Engineer: The target is an Fe2OG dioxygenase domain-containing protein from Hyphomonadaceae, possibly just one domain of it. Its sequence: MTAPLPLPGDNRLGCVIEDLASKGWSWQPGFLPDALLIALREEIHALEAEAALAPAGIGREDAFQVDHSIRKTRITWLDDSSPAQLAFSDWAEHLREALNRSLLLGLFEFEACYAVYPQGGFYDRHLDSFEGAKNRIVSLVVYLNDEWSEDDGGALVVWPEGAGEDDTPAATLVPEGGGVVLMLSEAIPHAVQPTARQRYGIAGWWRVNQAIDGQVIPIS
The starting minibinder, 63 residues long: MEKKFMTQEEMREFVLEIISSSKDEKEELRKAVEELKKKGYAFATLYMLKRMFRNIKRARKKR

This is the structural model for those sequences.
């Protein structure tokens, strides 16, 4: 049996909690444990080599579609089928518990996918819950890239809540491997700029219990 | 610097009271959120309140 990977040191987790409580998003370079980064990176590269990722779409259910004018990425969902994925799920569960304890967000279910942006890949500005029927509360973005520079493109652009597309972004983040972004899914608009080369990551989300959220009104 | 929070149950009760007691629910929510912000409630708490309001209204509209 293997022990779960620990969370990063207290200062970094405290920064995440404060950021989410005050502005709704947090960027933490080097937040993912190195052993986990290496394992996940090896796995996503193997999946890419096997052509095991599918084009990512937009919208939900009847409105679901693949539209390369909006999003150009390929994904595969994590399902705990490997030691790397089990370790990642365990790491994410510890993070969920910490966020719930400190922020009282009621995070319940977790879902995540590997994401690969091919050369020229991008994702237009959006909110994460805008595209789904799911009750996504917090988005988790984990970067798996090897050495990355500004010339490689693929930056994550983040806007404050309520900002329009032409407003000044709050940040433009280079997707260095091991870096982690958290954001309130329905509040924080974001985009991925076109990448000059293959860009690797994990996108994840915590949701609330659907029964509570969809059935909270006893009177109609 | 210490932010204030609500539990999920407190948030739900807060939103349900606005819905049950107000003719202009959106405006009452907006006013309430501004007052809570002045009282030091966290951005994440205000976000969840606004989200719960939208979801409860959407569920009622479908019925």
């Amino acid at each position: 049996m293997t022990a779960p990977l620990p969370l990063p040191g207290d200062n970094r987790l405290g920064c995440v909690i404060e950021d989410l409580a005050s502005k709704g998003w947090s960027w933490q370079p080097g937040f993912l444990p190195d052993a986990l980064l290496i394992a996940l990176r090896e796995e996503i590269h193997a999946l890419e080599a096997e052509a095991a990722l599918a084009p990512a779409g937009i919208g939900r259910e009847d409105a679901f579609q693949v539209d390369h004018s909006i999003r150009k990425t390929r994904i595969t969902w994590l399902d705990d089928s490997s030691p790397a994925q089990l370790a990642f799920s365990d790491w994410a569960e510890h993070l969920r518990e910490a966020l719930n304890r400190s922020l009282l967000l009621g995070l319940f279910e977790f879902e995540a996918c590997y994401a690969v942006y091919p050369q020229g890949g991008f994702y237009d500005r959006h909110l994460d819950s805008f595209e789904g029927a799911k009750n996504r509360i917090v988005s988790l973005v984990v970067y798996l890239n090897d050495e990355w520079s500004e010339d490689d493109g693929g930056a994550l652009v983040v806007w404050p809540e309520g900002a329009g597309e032409d407003d000044t972004p709050a940040a433009t983040l280079v997707p260095e491997g091991g870096g982690v972004v958290l954001m309130l899914s329905e509040a924080i608009p974001h985009a991925v700029q076109p990448t000059a080369r293959q860009r690797y990551g994990i996108a994840g989300w915590w949701r609330v219990n659907q029964a509570i959220d969809g059935q909270v009104i006893p009177i109609s | 610097m210490e932010k204030k929070f609500m539990t999920q149950e407190e948030m739900r009760e807060f939103v349900l009271e606005i819905i049950s007691s107000s003719k202009d629910e959106k405006e009452e929510l907006r006013k309430a959120v501004e007052e809570l912000k002045k009282k030091g409630y966290a951005f994440a708490t205000l976000y969840m309140l606004k989200r719960m309001f939208r979801n409860i209204k959407r569920a009622r509209k479908k019925r």
Which part of the target does the binder cover?

Analyst: It covers a patch built from several segments of the target: Glu18 to Gly24, Ser102 to Gly106, Asn135 to Ile137, Glu161, Leu184 to Ala187, and Val208. The binder reaches it with its first loop, helix 1 and, above all, helix 3. Structures and outcomes here are all computed; no binding has been measured.

Engineer: The first mutant changes arginine 51 to histidine, in helix 3. What happens?

Analyst: The mutation is favored by the calculation, so it enters the template. Arg51 packs on the target's Ile137 and Glu186 and forms salt bridges with Glu186 and Asp213. His51 keeps the packing on Ile137 and a hydrogen bond to Glu186. Perhaps a smaller, partly aromatic side chain suits this spot better than a long charged one, even at the cost of salt bridges.

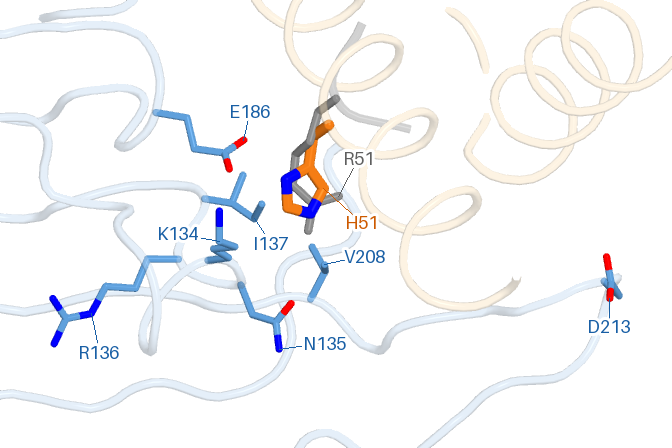
Arginine 51 to histidine, with the target's Ile137, Glu186 and Asp213 in blue, the old side chain in gray and the new one in orange. These views use one predicted model apiece and draw its polar contacts as dashes; a bond that most other predictions lack is treated as absent in the text.

Engineer: Now four mutations together: methionine 11 to leucine in helix 1, and alanine 44 to threonine, histidine 51 to arginine and lysine 57 to arginine in helix 3.

Analyst: This mutant is strongly disfavored, and the template stands. The model doesn't settle on a placement for it, so there are no new contacts to read. In the template, His51 touches Ile137 and Glu186, Met11 and Ala44 make only slight contacts, and Lys57 makes no steady one. The four changes can't be separated here.

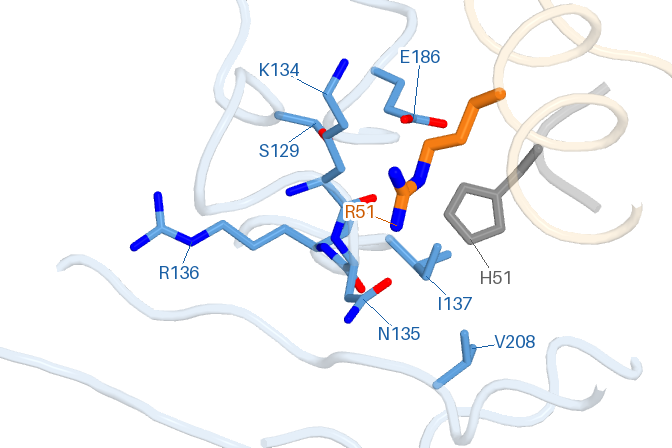
Histidine 51 to arginine, laid onto the template's pose, near the target's Ile137 and Glu186.

Engineer: Next, lysine 3 to tyrosine in the first loop, with valine 15 to alanine in helix 1.

Analyst: The pair is predicted to bind better, and both mutations join the template. Lys3 packs on the target's Ser22; Tyr3 packs on Ala21 and Ser22 and hydrogen-bonds to Glu18. A tyrosine offers both an aromatic face and a polar hydroxyl, which plausibly helps. Residue 15 has no steady target contact before or after, though its share isn't isolated.

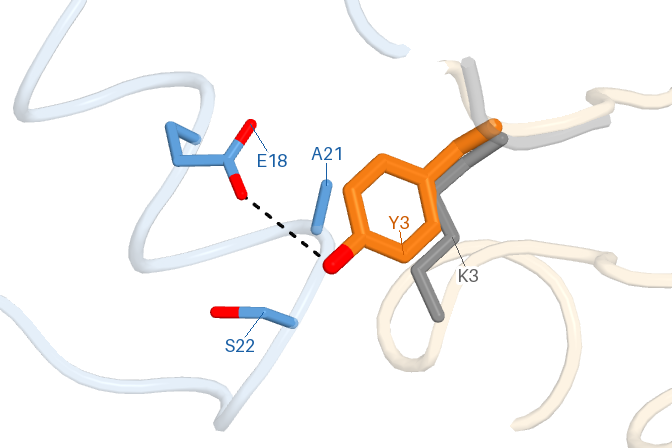
Lysine 3 to tyrosine, beside the target's Glu18, Ala21 and Ser22.

Engineer: What about phenylalanine 5 to tyrosine, in the same loop, with alanine 44 to serine in helix 3?

Analyst: Predicted to bind far worse, so neither is kept. Phe5 packs on the target's Ala21, Leu103 and Leu104, while Ala44 lies close against Leu20, Ala21, Leu105 and Leu184. Both mutations add a hydroxyl in nonpolar surroundings, which may be unwelcome, but the pose is too uncertain to say which one matters.

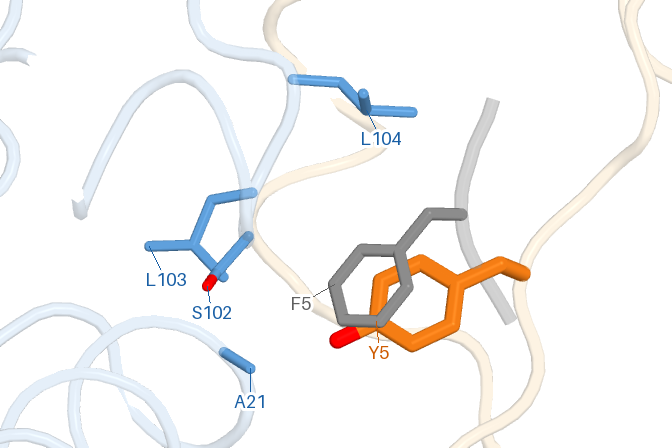
Phenylalanine 5 to tyrosine, beside the target's Ala21, Leu103 and Leu104.

Engineer: Alanine 59 to threonine, alone, near the end of helix 3?

Analyst: It makes about no difference to the calculation, and the template is unchanged. Ala59 only grazes the target's Gly214, and Thr59 only grazes Ile212. With so little contact either way, a flat result is unsurprising.

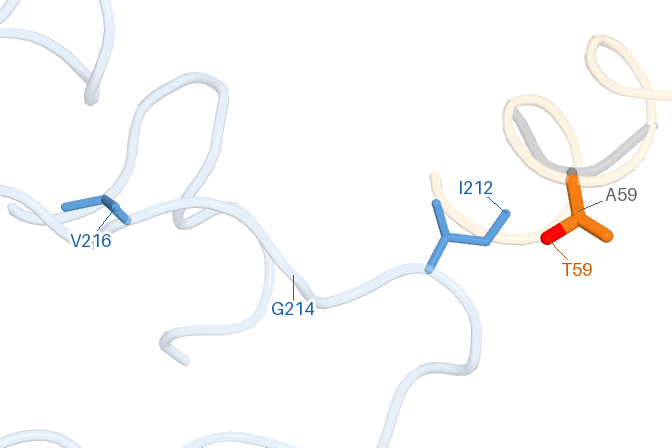
Alanine 59 to threonine, near the target's Ile212 and Gly214.

Engineer: Then asparagine 55 to valine in helix 3, with arginine 63 to glutamine at the tail.

Analyst: The calculation strongly disfavors this mutant, and the template stays. Asn55 hydrogen-bonds to the target's Asp213 and packs against it. Valine can't make a side-chain hydrogen bond, a likely cost, although the mutant has no reliable pose to confirm it. Arg63 has no steady contact to lose.

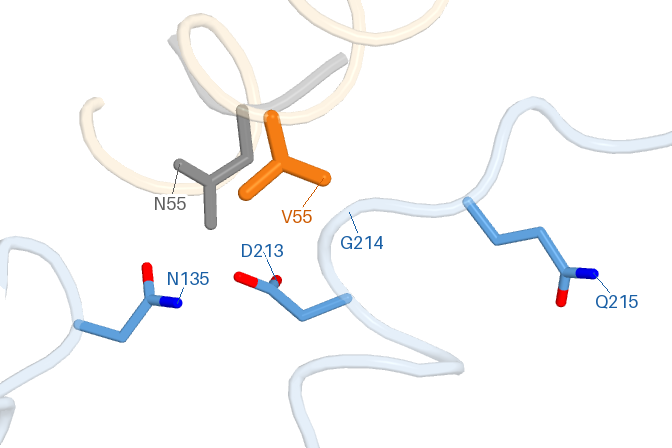
Asparagine 55 to valine, laid onto the template's pose, near the target's Asn135 and Asp213.

Engineer: Arginine 12 to proline in helix 1, with methionine 48 to aspartate in helix 3?

Analyst: This one is predicted to bind much worse and is dropped. Arg12 hydrogen-bonds to the backbone of the target's Ile212, and Met48 packs on Leu105 and Ile137. Proline tends to disrupt a helix, and aspartate puts a charge against nonpolar residues. Either could do the damage; the pair doesn't tell us which.

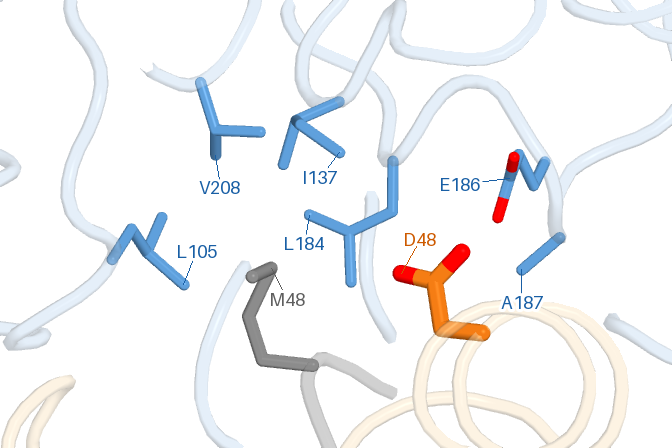
Methionine 48 to aspartate, laid onto the template's pose, near the target's Leu105 and Ile137.

Engineer: Arginine 12 again, now to leucine, with tyrosine 47 to valine in helix 3.

Analyst: The predicted binding is about the same, so the template isn't replaced. Leu12 loses the contact with the target's Ile212. Val47 gives up the tyrosine's hydrogen bonds to the backbone of Ile137, Ser185 and Glu186, keeping only packing on Leu184 and Ala187. Elsewhere, Ala44 gains a backbone hydrogen bond with Leu20 and packing on Leu184, and His51 packs on Glu186; these gains may offset the losses.

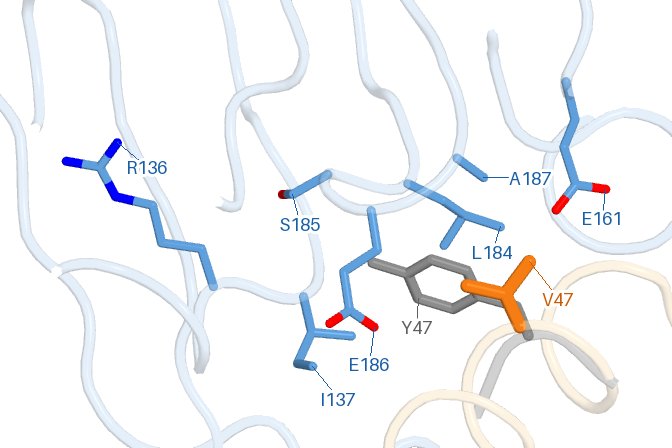
Tyrosine 47 to valine, beside the target's Ile137, Leu184, Glu186 and Ala187.

Engineer: Suppose histidine 51 goes back to arginine, with nothing else changed.

Analyst: The reversal is strongly disfavored, so histidine remains. In the template, His51 packs on the target's Ile137 and hydrogen-bonds to Glu186 and Asp213; with Arg51, the model finds no dependable placement. The result agrees with the first mutant in direction, but the contacts don't explain why the drop is so large.

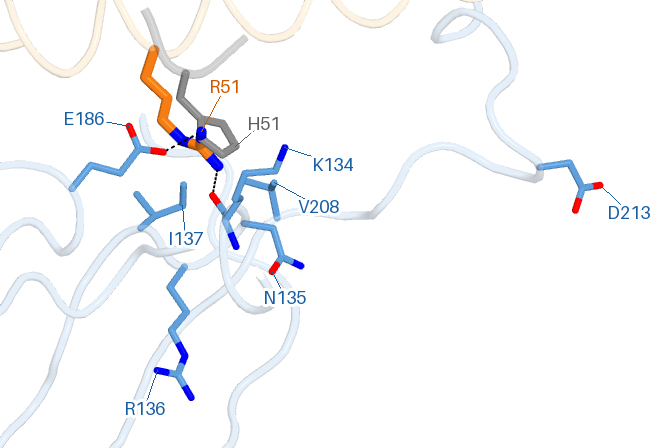
Histidine 51 to arginine, beside the target's Ile137, Glu186 and Asp213.

Engineer: Four at once: glutamine 8 to proline in helix 1, and phenylalanine 43 to isoleucine, arginine 54 to lysine and alanine 59 to glycine in helix 3.

Analyst: Predicted to bind far worse, and none is carried forward. Gln8's side chain hydrogen-bonds to the backbone of the target's Leu104 and Leu105, which proline can't do. Phe43 packs broadly, from Ser22 to Ala187, and isoleucine lacks its aromatic ring. Arg54 forms a salt bridge with Glu186, and Ala59 does little. The blame can't be divided among them.

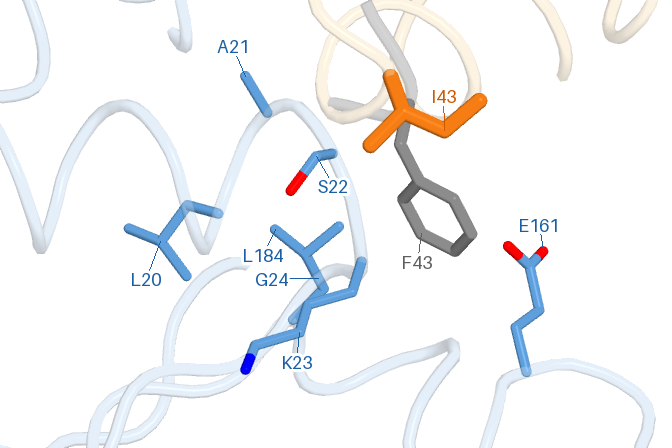
Phenylalanine 43 to isoleucine, near the target's Ala21, Ser22, Lys23, Gly24, Glu161 and Leu184.

Engineer: Methionine 6 to lysine in the first loop, with arginine 58 to lysine in helix 3?

Analyst: Strongly disfavored; the template holds. Residue 6 makes only a slight contact with the target's Leu104 before and after, and residue 58 sits near Lys134, a like charge, in both versions. The visible change is nearby: Tyr3 loses its packing on Ala21 and Ser22, and Phe5 its packing on Leu103. That loosening of the first loop may underlie the result.

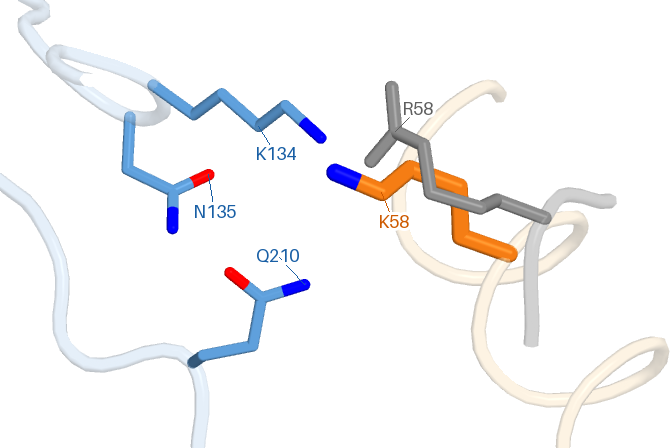
Arginine 58 to lysine, near the target's Lys134 and Asn135.

Engineer: Arginine 54 to tyrosine, with arginine 60 to methionine, both in helix 3.

Analyst: The mutant is predicted to bind far worse and isn't adopted. Arg54 forms a salt bridge with the target's Glu186, and tyrosine has no positive charge to replace it, a probable loss. Arg60 has no steady target contact, but its part remains untested, and the mutant's pose is unreliable.

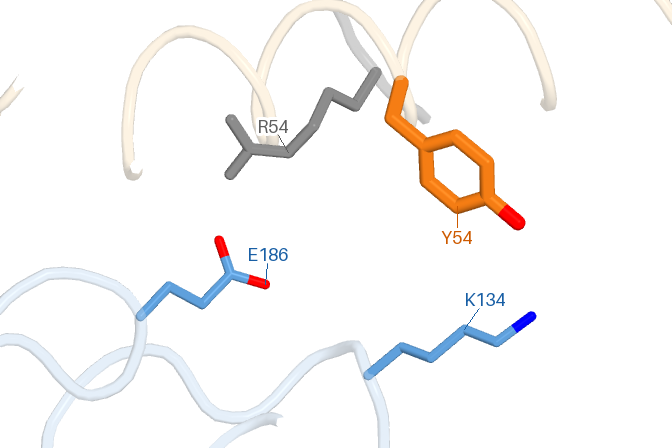
Arginine 54 to tyrosine, laid onto the template's pose, near the target's Lys134 and Glu186.

Engineer: Isoleucine 56 to leucine, alone in helix 3?

Analyst: The calculation is indifferent, and the template keeps isoleucine. Neither side chain has a steady contact with the target, and the two are alike in size and greasiness.

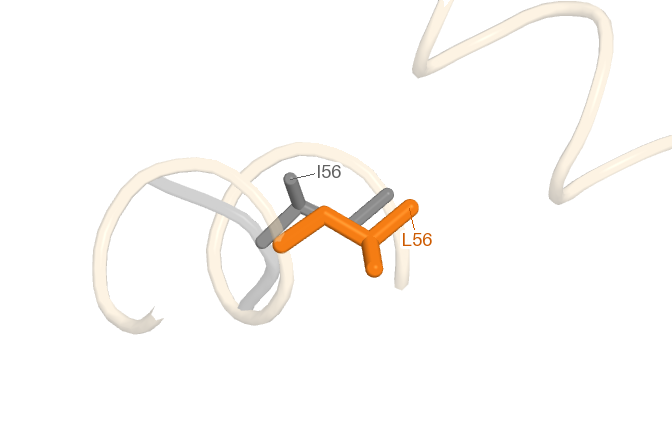
Isoleucine 56 to leucine, with no target residue close enough to be drawn.

Engineer: Phenylalanine 5 to tyrosine returns, now with serine 20 to asparagine in helix 1, glutamate 25 to proline in helix 2 and arginine 63 to glutamine at the tail.

Analyst: This combination is favored, and all four mutations enter the template. Tyr5 keeps the packing on the target's Leu103 and Leu104 but loses Ala21, while Ala44 gains a backbone hydrogen bond with Leu20. The other three sites have no steady target contact, so the contacts don't show where the gain comes from. It does show that Tyr5 and Gln63 can each sit in a favored design, which shifts suspicion for their earlier failures towards Ser44 and Val55, without proof.

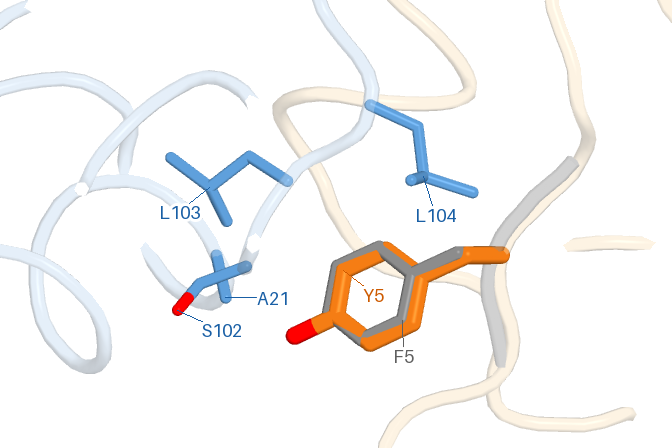
Phenylalanine 5 to tyrosine, beside the target's Ala21, Leu103 and Leu104.

Engineer: And alanine 42 to lysine, alone, in the loop before helix 3?

Analyst: It is strongly disfavored, so Ala42 stays. Ala42 packs on the target's Ala21, a small nonpolar contact. A long, charged lysine probably doesn't suit so tight a place, though the model gives no trustworthy pose to show it.

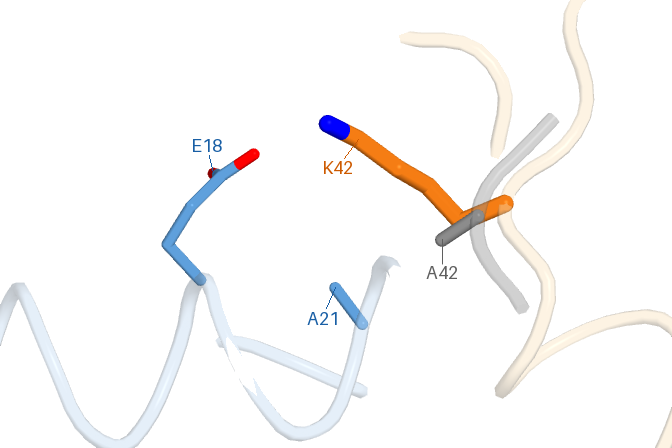
Alanine 42 to lysine, near the target's Glu18 and Ala21.

Engineer: Which design is the overall best?

Analyst: The template as it now stands, with tyrosine at 3 and 5, alanine at 15, asparagine at 20, proline at 25, histidine at 51 and glutamine at 63. It is predicted to bind far better than the start.
Final sequence: MEYKYMTQEEMREFALEIINSSKDPKEELRKAVEELKKKGYAFATLYMLKHMFRNIKRARKKQ

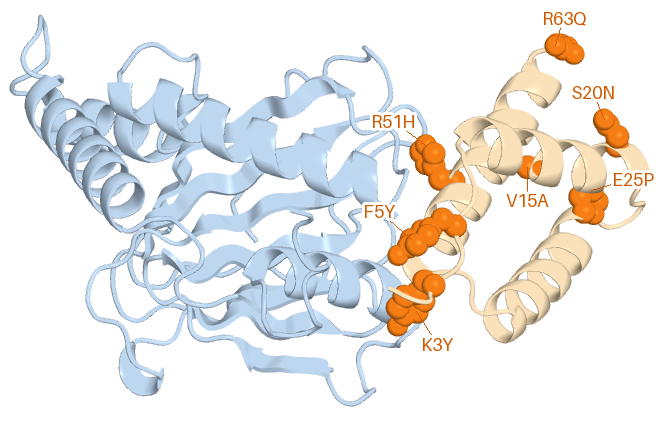
The whole final complex, with the target in pale blue, the binder in pale orange and the side chains that differ from the start as orange spheres.

Engineer: So what does this target want from a binder?

Analyst: The predictions favor an aromatic first loop, with Tyr3 against Glu18, Ala21 and Ser22, and an aromatic residue at 5 against Leu103 and Leu104. In helix 3, they favor histidine at 51, the best-supported choice, since arginine loses there even alone. Position 42 wants something small and nonpolar; lysine fails there by itself.

Other lessons are less certain, because the mutations came together. It seems wise to keep Gln8, Phe43, Met48, Arg54 and Asn55, whose contacts are polar, greasy or charged to match their neighbors, and to leave Ala44 small. Tyr47 makes many contacts, yet valine is tolerated there alongside leucine at 12, so it looks useful but not indispensable. Avoid proline in helix 1 and charge against the nonpolar patch around Leu105 and Ile137. Positions 56 and 59 matter little in the single changes tried.